Interviewer: The target is the GemA protein from Endozoicomonadaceae: MPSERYDHKAKSIIRIHVAKRELGLGDSEYREALKGQTGKTSCKGMTLGELFTVEAYFKKLGFKPKVKKQAFGKRKSPVSQGRQVDKIRAIWIDMAQDGFIRDGSENALEKWVERQSAQLNKGRGIEKVDWLEQEPYVCNQVLESLKKWQTRAIRKKAKEDKARG

The starting nanobody is: QLQLQESGPGLVKPSETLSLTCTVSGGSISSSNDQWSWIRQPPGKGLEWIGHIHDDGDPNYNPSLKNRVTISVDTSKNQFSLKLSSVTAADTAVYYCARFDQLFPGGESRGQGTLVTVSS

Modelled complex:
Amino acid sequence: MPSERYDHKAKSIIRIHVAKRELGLGDSEYREALKGQTGKTSCKGMTLGELFTVEAYFKKLGFKPKVKKQAFGKRKSPVSQGRQVDKIRAIWIDMAQDGFIRDGSENALEKWVERQSAQLNKGRGIEKVDWLEQEPYVCNQVLESLKKWQTRAIRKKAKEDKARG
Amino acid sequence: QLQLQESGPGLVKPSETLSLTCTVSGGSISSSNDQWSWIRQPPGKGLEWIGHIHDDGDPNYNPSLKNRVTISVDTSKNQFSLKLSSVTAADTAVYYCARFDQLFPGGESRGQGTLVTVSS
Repeated sequence: MPSERYDHKAKSIIRIHVAKRELGLGDSEYREALKGQTGKTSCKGMTLGELFTVEAYFKKLGFKPKVKKQAFGKRKSPVSQGRQVDKIRAIWIDMAQDGFIRDGSENALEKWVERQSAQLNKGRGIEKVDWLEQEPYVCNQVLESLKKWQTRAIRKKAKEDKARG
Repeated sequence: QLQLQESGPGLVKPSETLSLTCTVSGGSISSSNDQWSWIRQPPGKGLEWIGHIHDDGDPNYNPSLKNRVTISVDTSKNQFSLKLSSVTAADTAVYYCARFDQLFPGGESRGQGTLVTVSS
């Protein structure tokens, strides 16, 4: 989808602004940091490579992306190839890192999945993320719903961030 | 406090289109996190999800109904609507509009419901 490339830049800009806030940078300090790393005083018009450079710099300054240690870990599951549940977990963690989701835990994901799947499974919510594998159609629809949510959140945040610079 | 109110005719003839509007007050249909939903409960049966829509007009429908259902949103009026075509007696139910909050699982707001009877 063409929007995935634009979403990637928008997602990077969101993380940079979160980093500014969490590092306590004033506007002058923020602009000087951007200028020192890229020659530009705002994220507007930066290439993806320039945005990545700024993210790396803010991480060196102590910015720690919000990722829970108990986030979805590696699983020794016999079903690993093309697993949509692994993609669901990855997007959930990614959205939590980007500030779109307050609770990136497996428990929060399970509650969200149960609600979403009930809509498509005759009112019977699927209580565990791994159990979605038993309902391939529902699993695919939950994954697509989550992807669409992420895209909407990134677009809205990008519009807000462009207005601020 | 967020309130949802269903409105529309309570009696619809077979083969015609059921049309309902949900008016939202105490909050706005501008959030990216909400699923503005229609559900129904036929007499003596459980709740059935009909579909939902996001503020950008992106709908999702119950597969068993998707050929007959259209959900739309008008954020300027803070309303969203349901049209269900080619109704039969099986579509007689209490219809509810609801907000499903994706940020806070378990936080659901639902209207009082309106009975729609499909009868000759």

Designer: All structures and binding outcomes here are predicted from computer models of the complex, not measured.

Interviewer: Numbering sequentially along each chain, we begin with binder changes Gln35Leu/Gly107Ile. Gln35 in CDR1 hydrogen-bonds to target Gln116 and Gln119, while Gly107 in CDR3 grazes target Arg115. What happens?

Designer: Predicted binding is reduced, and no reliable pose emerges. Leucine cannot make glutamine's side-chain hydrogen bonds, which may matter, but either change could be responsible.

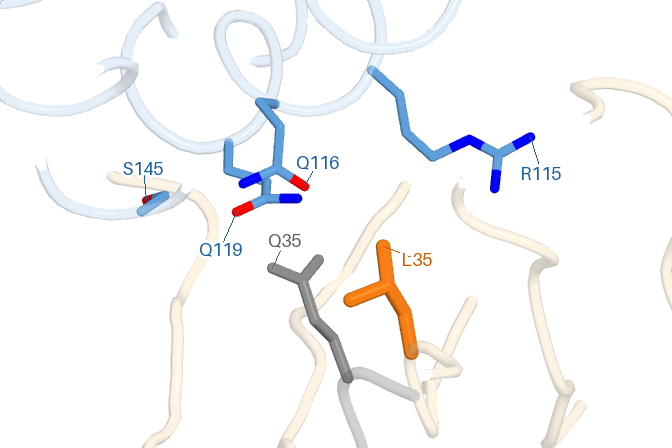
Gln35Leu near target Gln116 and Gln119, with the old side chain gray, the new one orange and target residues blue. In every panel, a dashed line is a polar contact in that particular model; the text follows the consensus of the predictions, so the two can differ.

Interviewer: What about Asn33Trp, where the CDR1 asparagine only brushes target Trp149?

Designer: It reduces predicted binding, so the starting design stays. The pose is uncertain, leaving no contacts to interpret; tryptophan may be too bulky here.

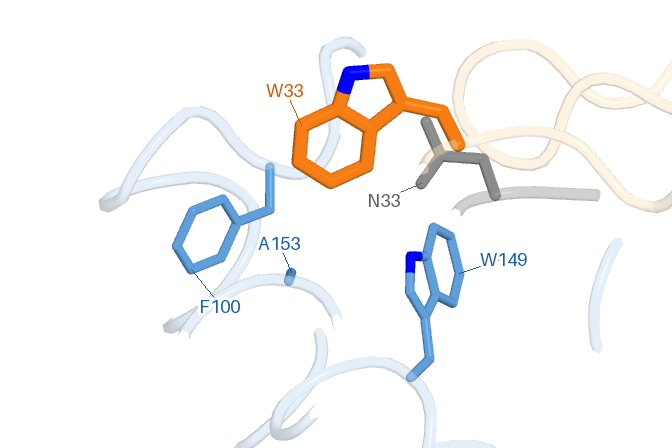
Asn33Trp beside target Phe100, Trp149 and Ala153.

Interviewer: In CDR3, the binder's Phe100 rests against target Arg115, and its Leu103 against target Ile101. How does Phe100Trp/Leu103Ser fare?

Designer: Predicted binding is greatly improved, making this the best design so far, and both changes carry forward. Trp100 still meets target Arg115, while Ser103 lies against target Trp149. Binder Asp56 trades packing for a salt bridge with target Arg152, and binder Gln102 gains a hydrogen bond to target Trp112. The larger ring may suit arginine's flat, charged group, though neither change is tested alone.

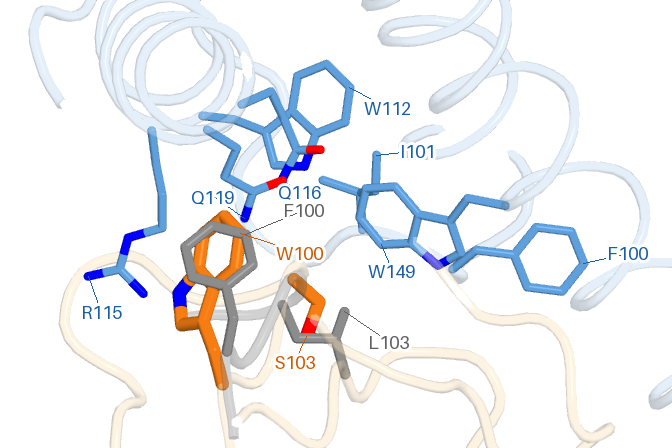
Phe100Trp/Leu103Ser among target Ile101, Trp112, Arg115 and Trp149.

Interviewer: Ser32 in CDR1 sits against target Arg152 and Lys156. What does Ser32Leu do?

Designer: The mutant has reduced predicted binding and is dropped. Leu32 makes a backbone hydrogen bond with target Lys156, and binder Pro105 meets target Ala108, but hydrogen bonds from binder Asn33 to target Trp149 and binder Gln102 to target Trp112 disappear. Leucine's bulk may nudge the loops out of place.

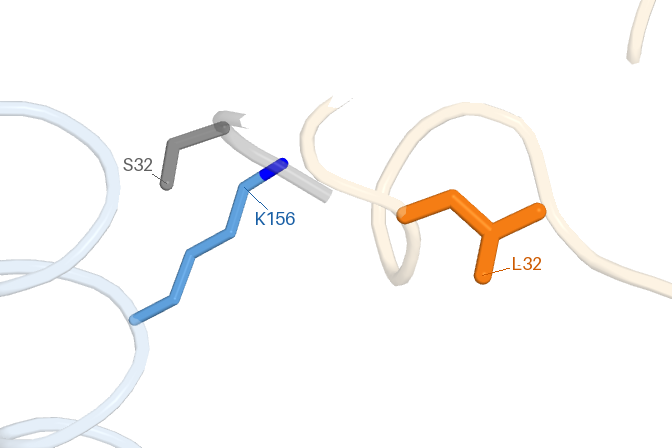
Ser32Leu near target Lys156, with the old binder laid onto the new pose.

Interviewer: And Trp100Glu/Gln102Trp? Binder Trp100 leans on target Arg115, while binder Gln102 hydrogen-bonds to target Trp112 and touches target Trp149.

Designer: Predicted binding is sharply reduced, with no dependable pose. Glutamate could in principle pair with arginine, but that possibility apparently cannot make up for replacing the ring and the glutamine together.

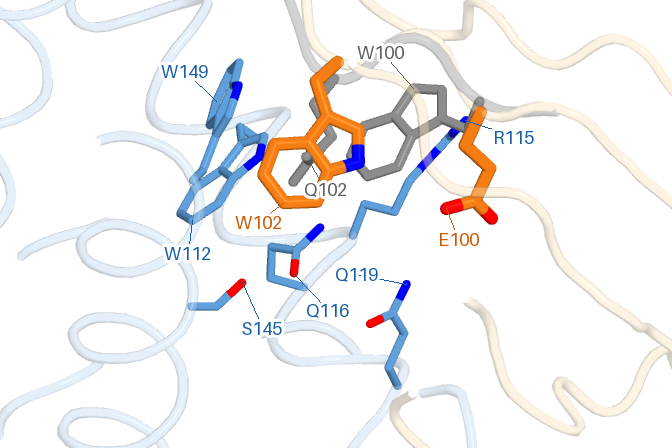
Trp100Glu/Gln102Trp laid onto the earlier design's pose, near target Trp112, Arg115 and Trp149.

Interviewer: Binder Asn33 now touches and hydrogen-bonds to target Trp149, whereas Pro59 in CDR2 has no consistent contact. What comes of Asn33His/Pro59Ala?

Designer: The pair improves predicted binding and joins the best design so far. His33 keeps the hydrogen bond and also reaches the target's Phe100; Ala59 still lacks a steady partner. A compact polar ring may fit where tryptophan's larger one does not, although removing proline could also help by relaxing CDR2.

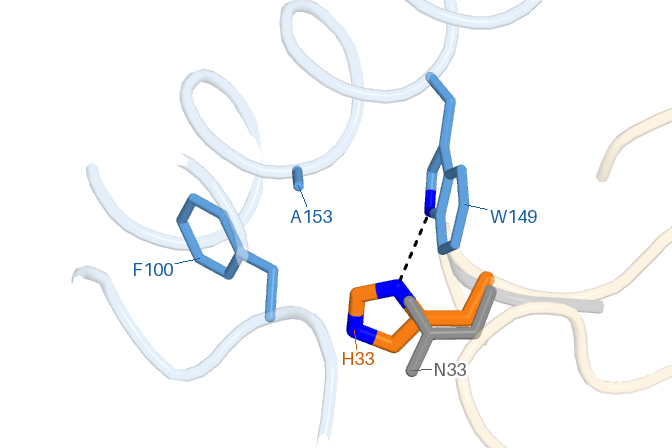
Asn33His beside target Phe100, Trp149 and Ala153.

Interviewer: How about Ser30Thr/Ser32Met in CDR1? Ser30 has a backbone hydrogen bond with target Lys156, and Ser32 contacts target Arg152 and Lys156.

Designer: Predicted binding is reduced, so neither is kept. Thr30 only skims Lys156. Met32 touches target Phe100, Ala153 and Lys156 and makes a backbone hydrogen bond with target Trp149, but leaves Arg152. The new contacts may not repay those lost.

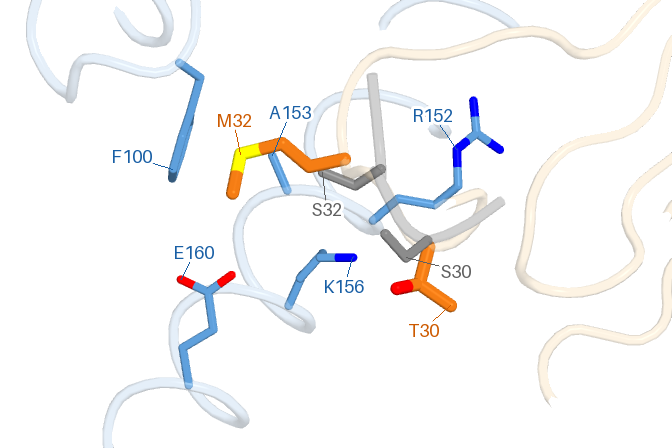
Ser30Thr/Ser32Met near target Phe100, Arg152, Ala153 and Lys156.

Interviewer: Asp58 in CDR2 forms a salt bridge with target Arg152, and binder Trp100 now lies against target Trp112 and Arg115. What follows from Asp58Pro/Trp100Ile?

Designer: A large reduction in predicted binding, and the binder cannot be placed with confidence. Losing the charge, constraining the backbone with proline or removing the aromatic ring could each contribute.

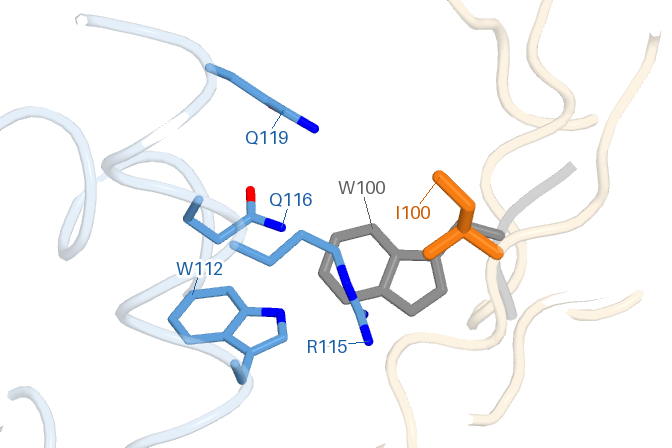
Trp100Ile near target Trp112, Arg115, Gln116 and Gln119.

Interviewer: What about Asp56Ser/Phe104Tyr? Asp56 in CDR2 rests on target Arg152, and Phe104 in CDR3 on target Arg102.

Designer: Predicted binding is greatly reduced. Both new residues keep those partners, and binder Pro105 meets target Lys111, but binder Asp58 loses its salt bridge with Arg152. Weakening CDR2's acidic patch is a plausible cause, though the tyrosine may share the blame.

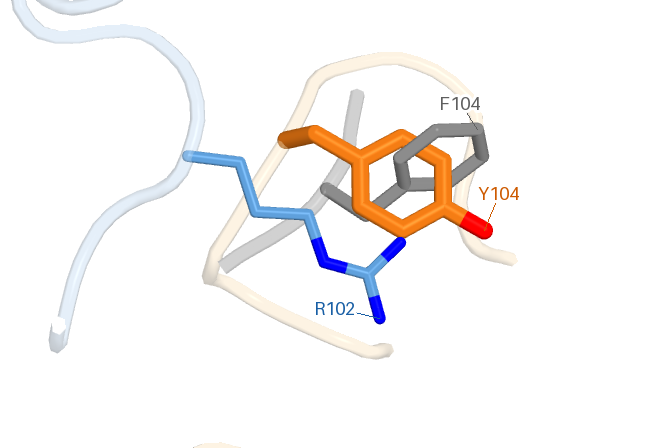
Phe104Tyr beside target Arg102.

Interviewer: Gln35His/Trp100Gln replaces the binder's hydrogen-bond partner for target Gln116 and Gln119, and its ring against target Trp112 and Arg115. The result?

Designer: This mutant shows strongly reduced predicted binding. His35 hardly reaches Gln116, and Gln100 merely grazes Arg115 and Gln119. Binder His33 loses its hydrogen bond to target Trp149, and binder Glu108 its salt bridge to target Arg115. A new salt bridge from binder Asp101 to target Arg102, and contact between binder Ser32 and target Ala153, seem insufficient compensation.

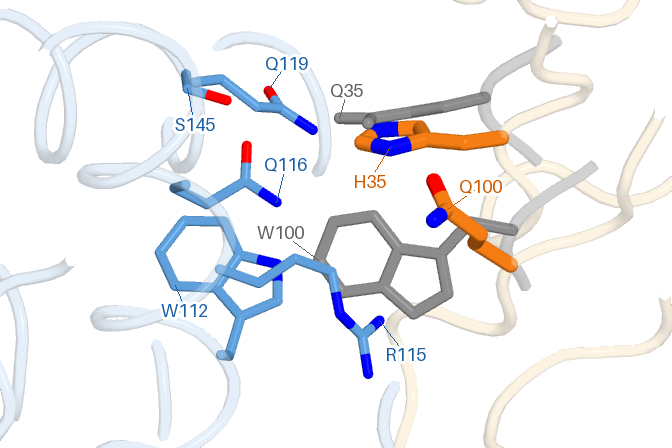
Gln35His/Trp100Gln among target Trp112, Arg115, Gln116 and Gln119.

Interviewer: In CDR1, Ser31 lightly touches target Lys156, and Ser32 sits against target Arg152 and Lys156. How does Ser31Asn/Ser32Ala compare?

Designer: Predicted binding is essentially unchanged, so the best design so far stands. Asn31 remains peripheral, Ala32 contacts target Arg152 and Ala153, and binder Ser30 loses its backbone hydrogen bond with Lys156. Gains and losses may cancel.

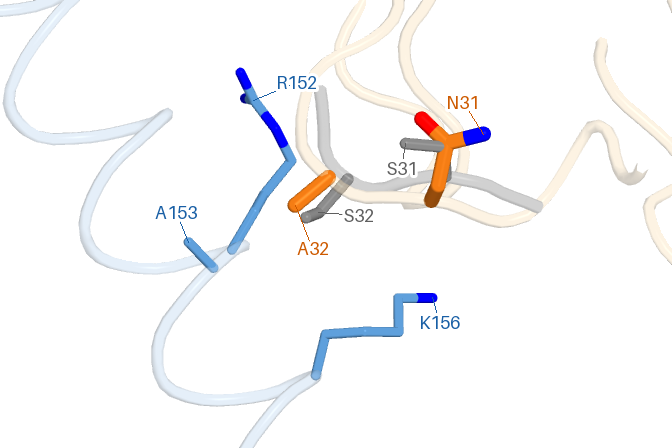
Ser31Asn/Ser32Ala near target Arg152, Ala153 and Lys156.

Interviewer: Trp100Glu/Gln102Trp returns, now with His33 and Ala59 in the binder. The old residues cover target Trp112, Arg115 and Trp149, with Gln102 hydrogen-bonded to Trp112. What happens this time?

Designer: Again, predicted binding is greatly reduced. The pose shifts: binder Trp102 spreads across target Trp112, Gln116, Ser145 and Trp149, while binder Glu100 scarcely meets target Arg115 and Gln119. Binder His33 loses its packing and hydrogen bond, and binder Gln35 its bond to target Gln116. The relocated ring may gain contacts by displacing its neighbors.

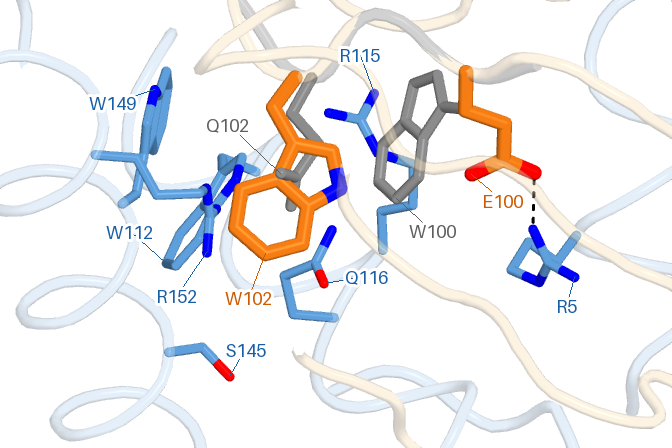
Trp100Glu/Gln102Trp near target Trp112, Arg115, Gln116 and Trp149, with the old binder laid onto the new pose.

Interviewer: And Ser32Ile/Phe104Tyr, where the binder's serine meets target Arg152 and Lys156, and its phenylalanine target Arg102?

Designer: Together they reduce predicted binding. Ile32 keeps serine's partners and adds target Ala153 and a backbone hydrogen bond with target Trp149, while Tyr104 stays on Arg102. These contacts do not explain the decline.

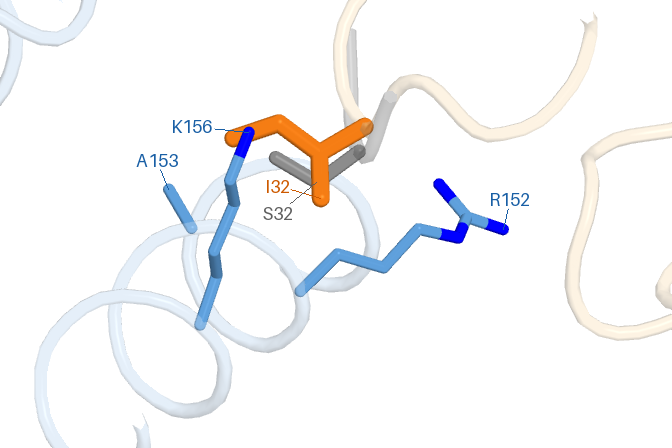
Ser32Ile beside target Arg152, Ala153 and Lys156.

Interviewer: What does Trp100Asp/Gln102Ile do? Binder Trp100 contacts target Trp112 and Arg115, and binder Gln102 engages target Trp112 and Trp149.

Designer: Predicted binding is heavily reduced, and no trustworthy pose appears. Every mutant that replaces Trp100 fares much worse, suggesting that its ring matters, though each carries a second change.

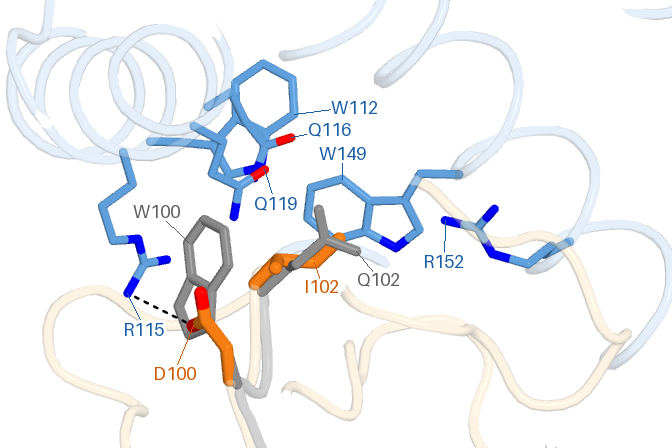
Trp100Asp/Gln102Ile among target Trp112, Arg115 and Trp149.

Interviewer: What about Ser32Ala alone, at the binder position against target Arg152 and Lys156?

Designer: Predicted binding is improved, and the change is kept. Ala32 retains both partners, adds target Ala153 and makes a backbone hydrogen bond with target Trp149. A small nonpolar group probably fits this helix better than serine's hydroxyl or the bulk of leucine, methionine or isoleucine. The comparison also suggests that Ser31Asn cancels this benefit in the earlier pair.

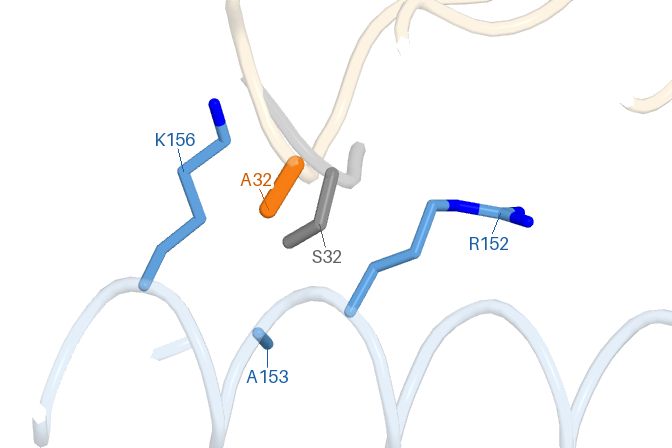
Ser32Ala near target Arg152, Ala153 and Lys156, with the old binder laid onto the new pose.

Interviewer: Which design is best overall?

Designer: The one carrying Ser32Ala/Asn33His/Pro59Ala/Phe100Trp/Leu103Ser. Its predicted binding is greatly improved over the start, with moderate confidence in the modeled interface. Its sequence is: QLQLQESGPGLVKPSETLSLTCTVSGGSISSAHDQWSWIRQPPGKGLEWIGHIHDDGDANYNPSLKNRVTISVDTSKNQFSLKLSSVTAADTAVYYCARWDQSFPGGESRGQGTLVTVSS

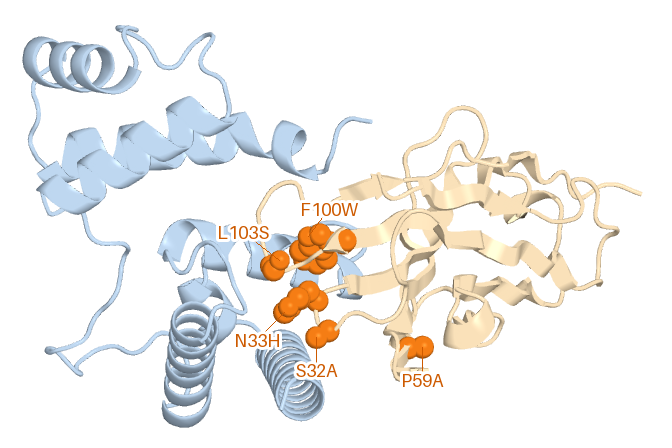
The final complex, with the target pale blue, the binder pale orange and side chains that differ from the start as orange spheres.

Interviewer: So what does this target want from a binder?

Designer: The predictions favor an acidic CDR2 facing the target's basic helix. Binder Asp55 pairs with target Lys156, binder Asp56 with target Arg152, and binder Asp58 with target Lys148 and Arg152, while binder His54 hydrogen-bonds to that same arginine.

In CDR1, they favor a small alanine at 32, a modest polar ring at 33 against target Phe100 and Trp149, and glutamine at 35 to hydrogen-bond with target Gln116 and Gln119. Framework Trp49 also rests on Gln119.

In CDR3, they favor tryptophan at 100 against target Trp112 and Arg115, and glutamine at 102 against target Trp112 and Trp149. The binder's Ser103 backbone and Phe104 ring engage target Arg102, and its Glu108 pairs with target Arg115.

They disfavor bulky side chains at binder position 32, tryptophan at 33, loss of the CDR2 acids and nonaromatic residues at 100. Only the preference for alanine over serine or leucine at 32 and the penalty for tryptophan at 33 rest on single changes; the rest is inferred from paired changes and modeled contacts.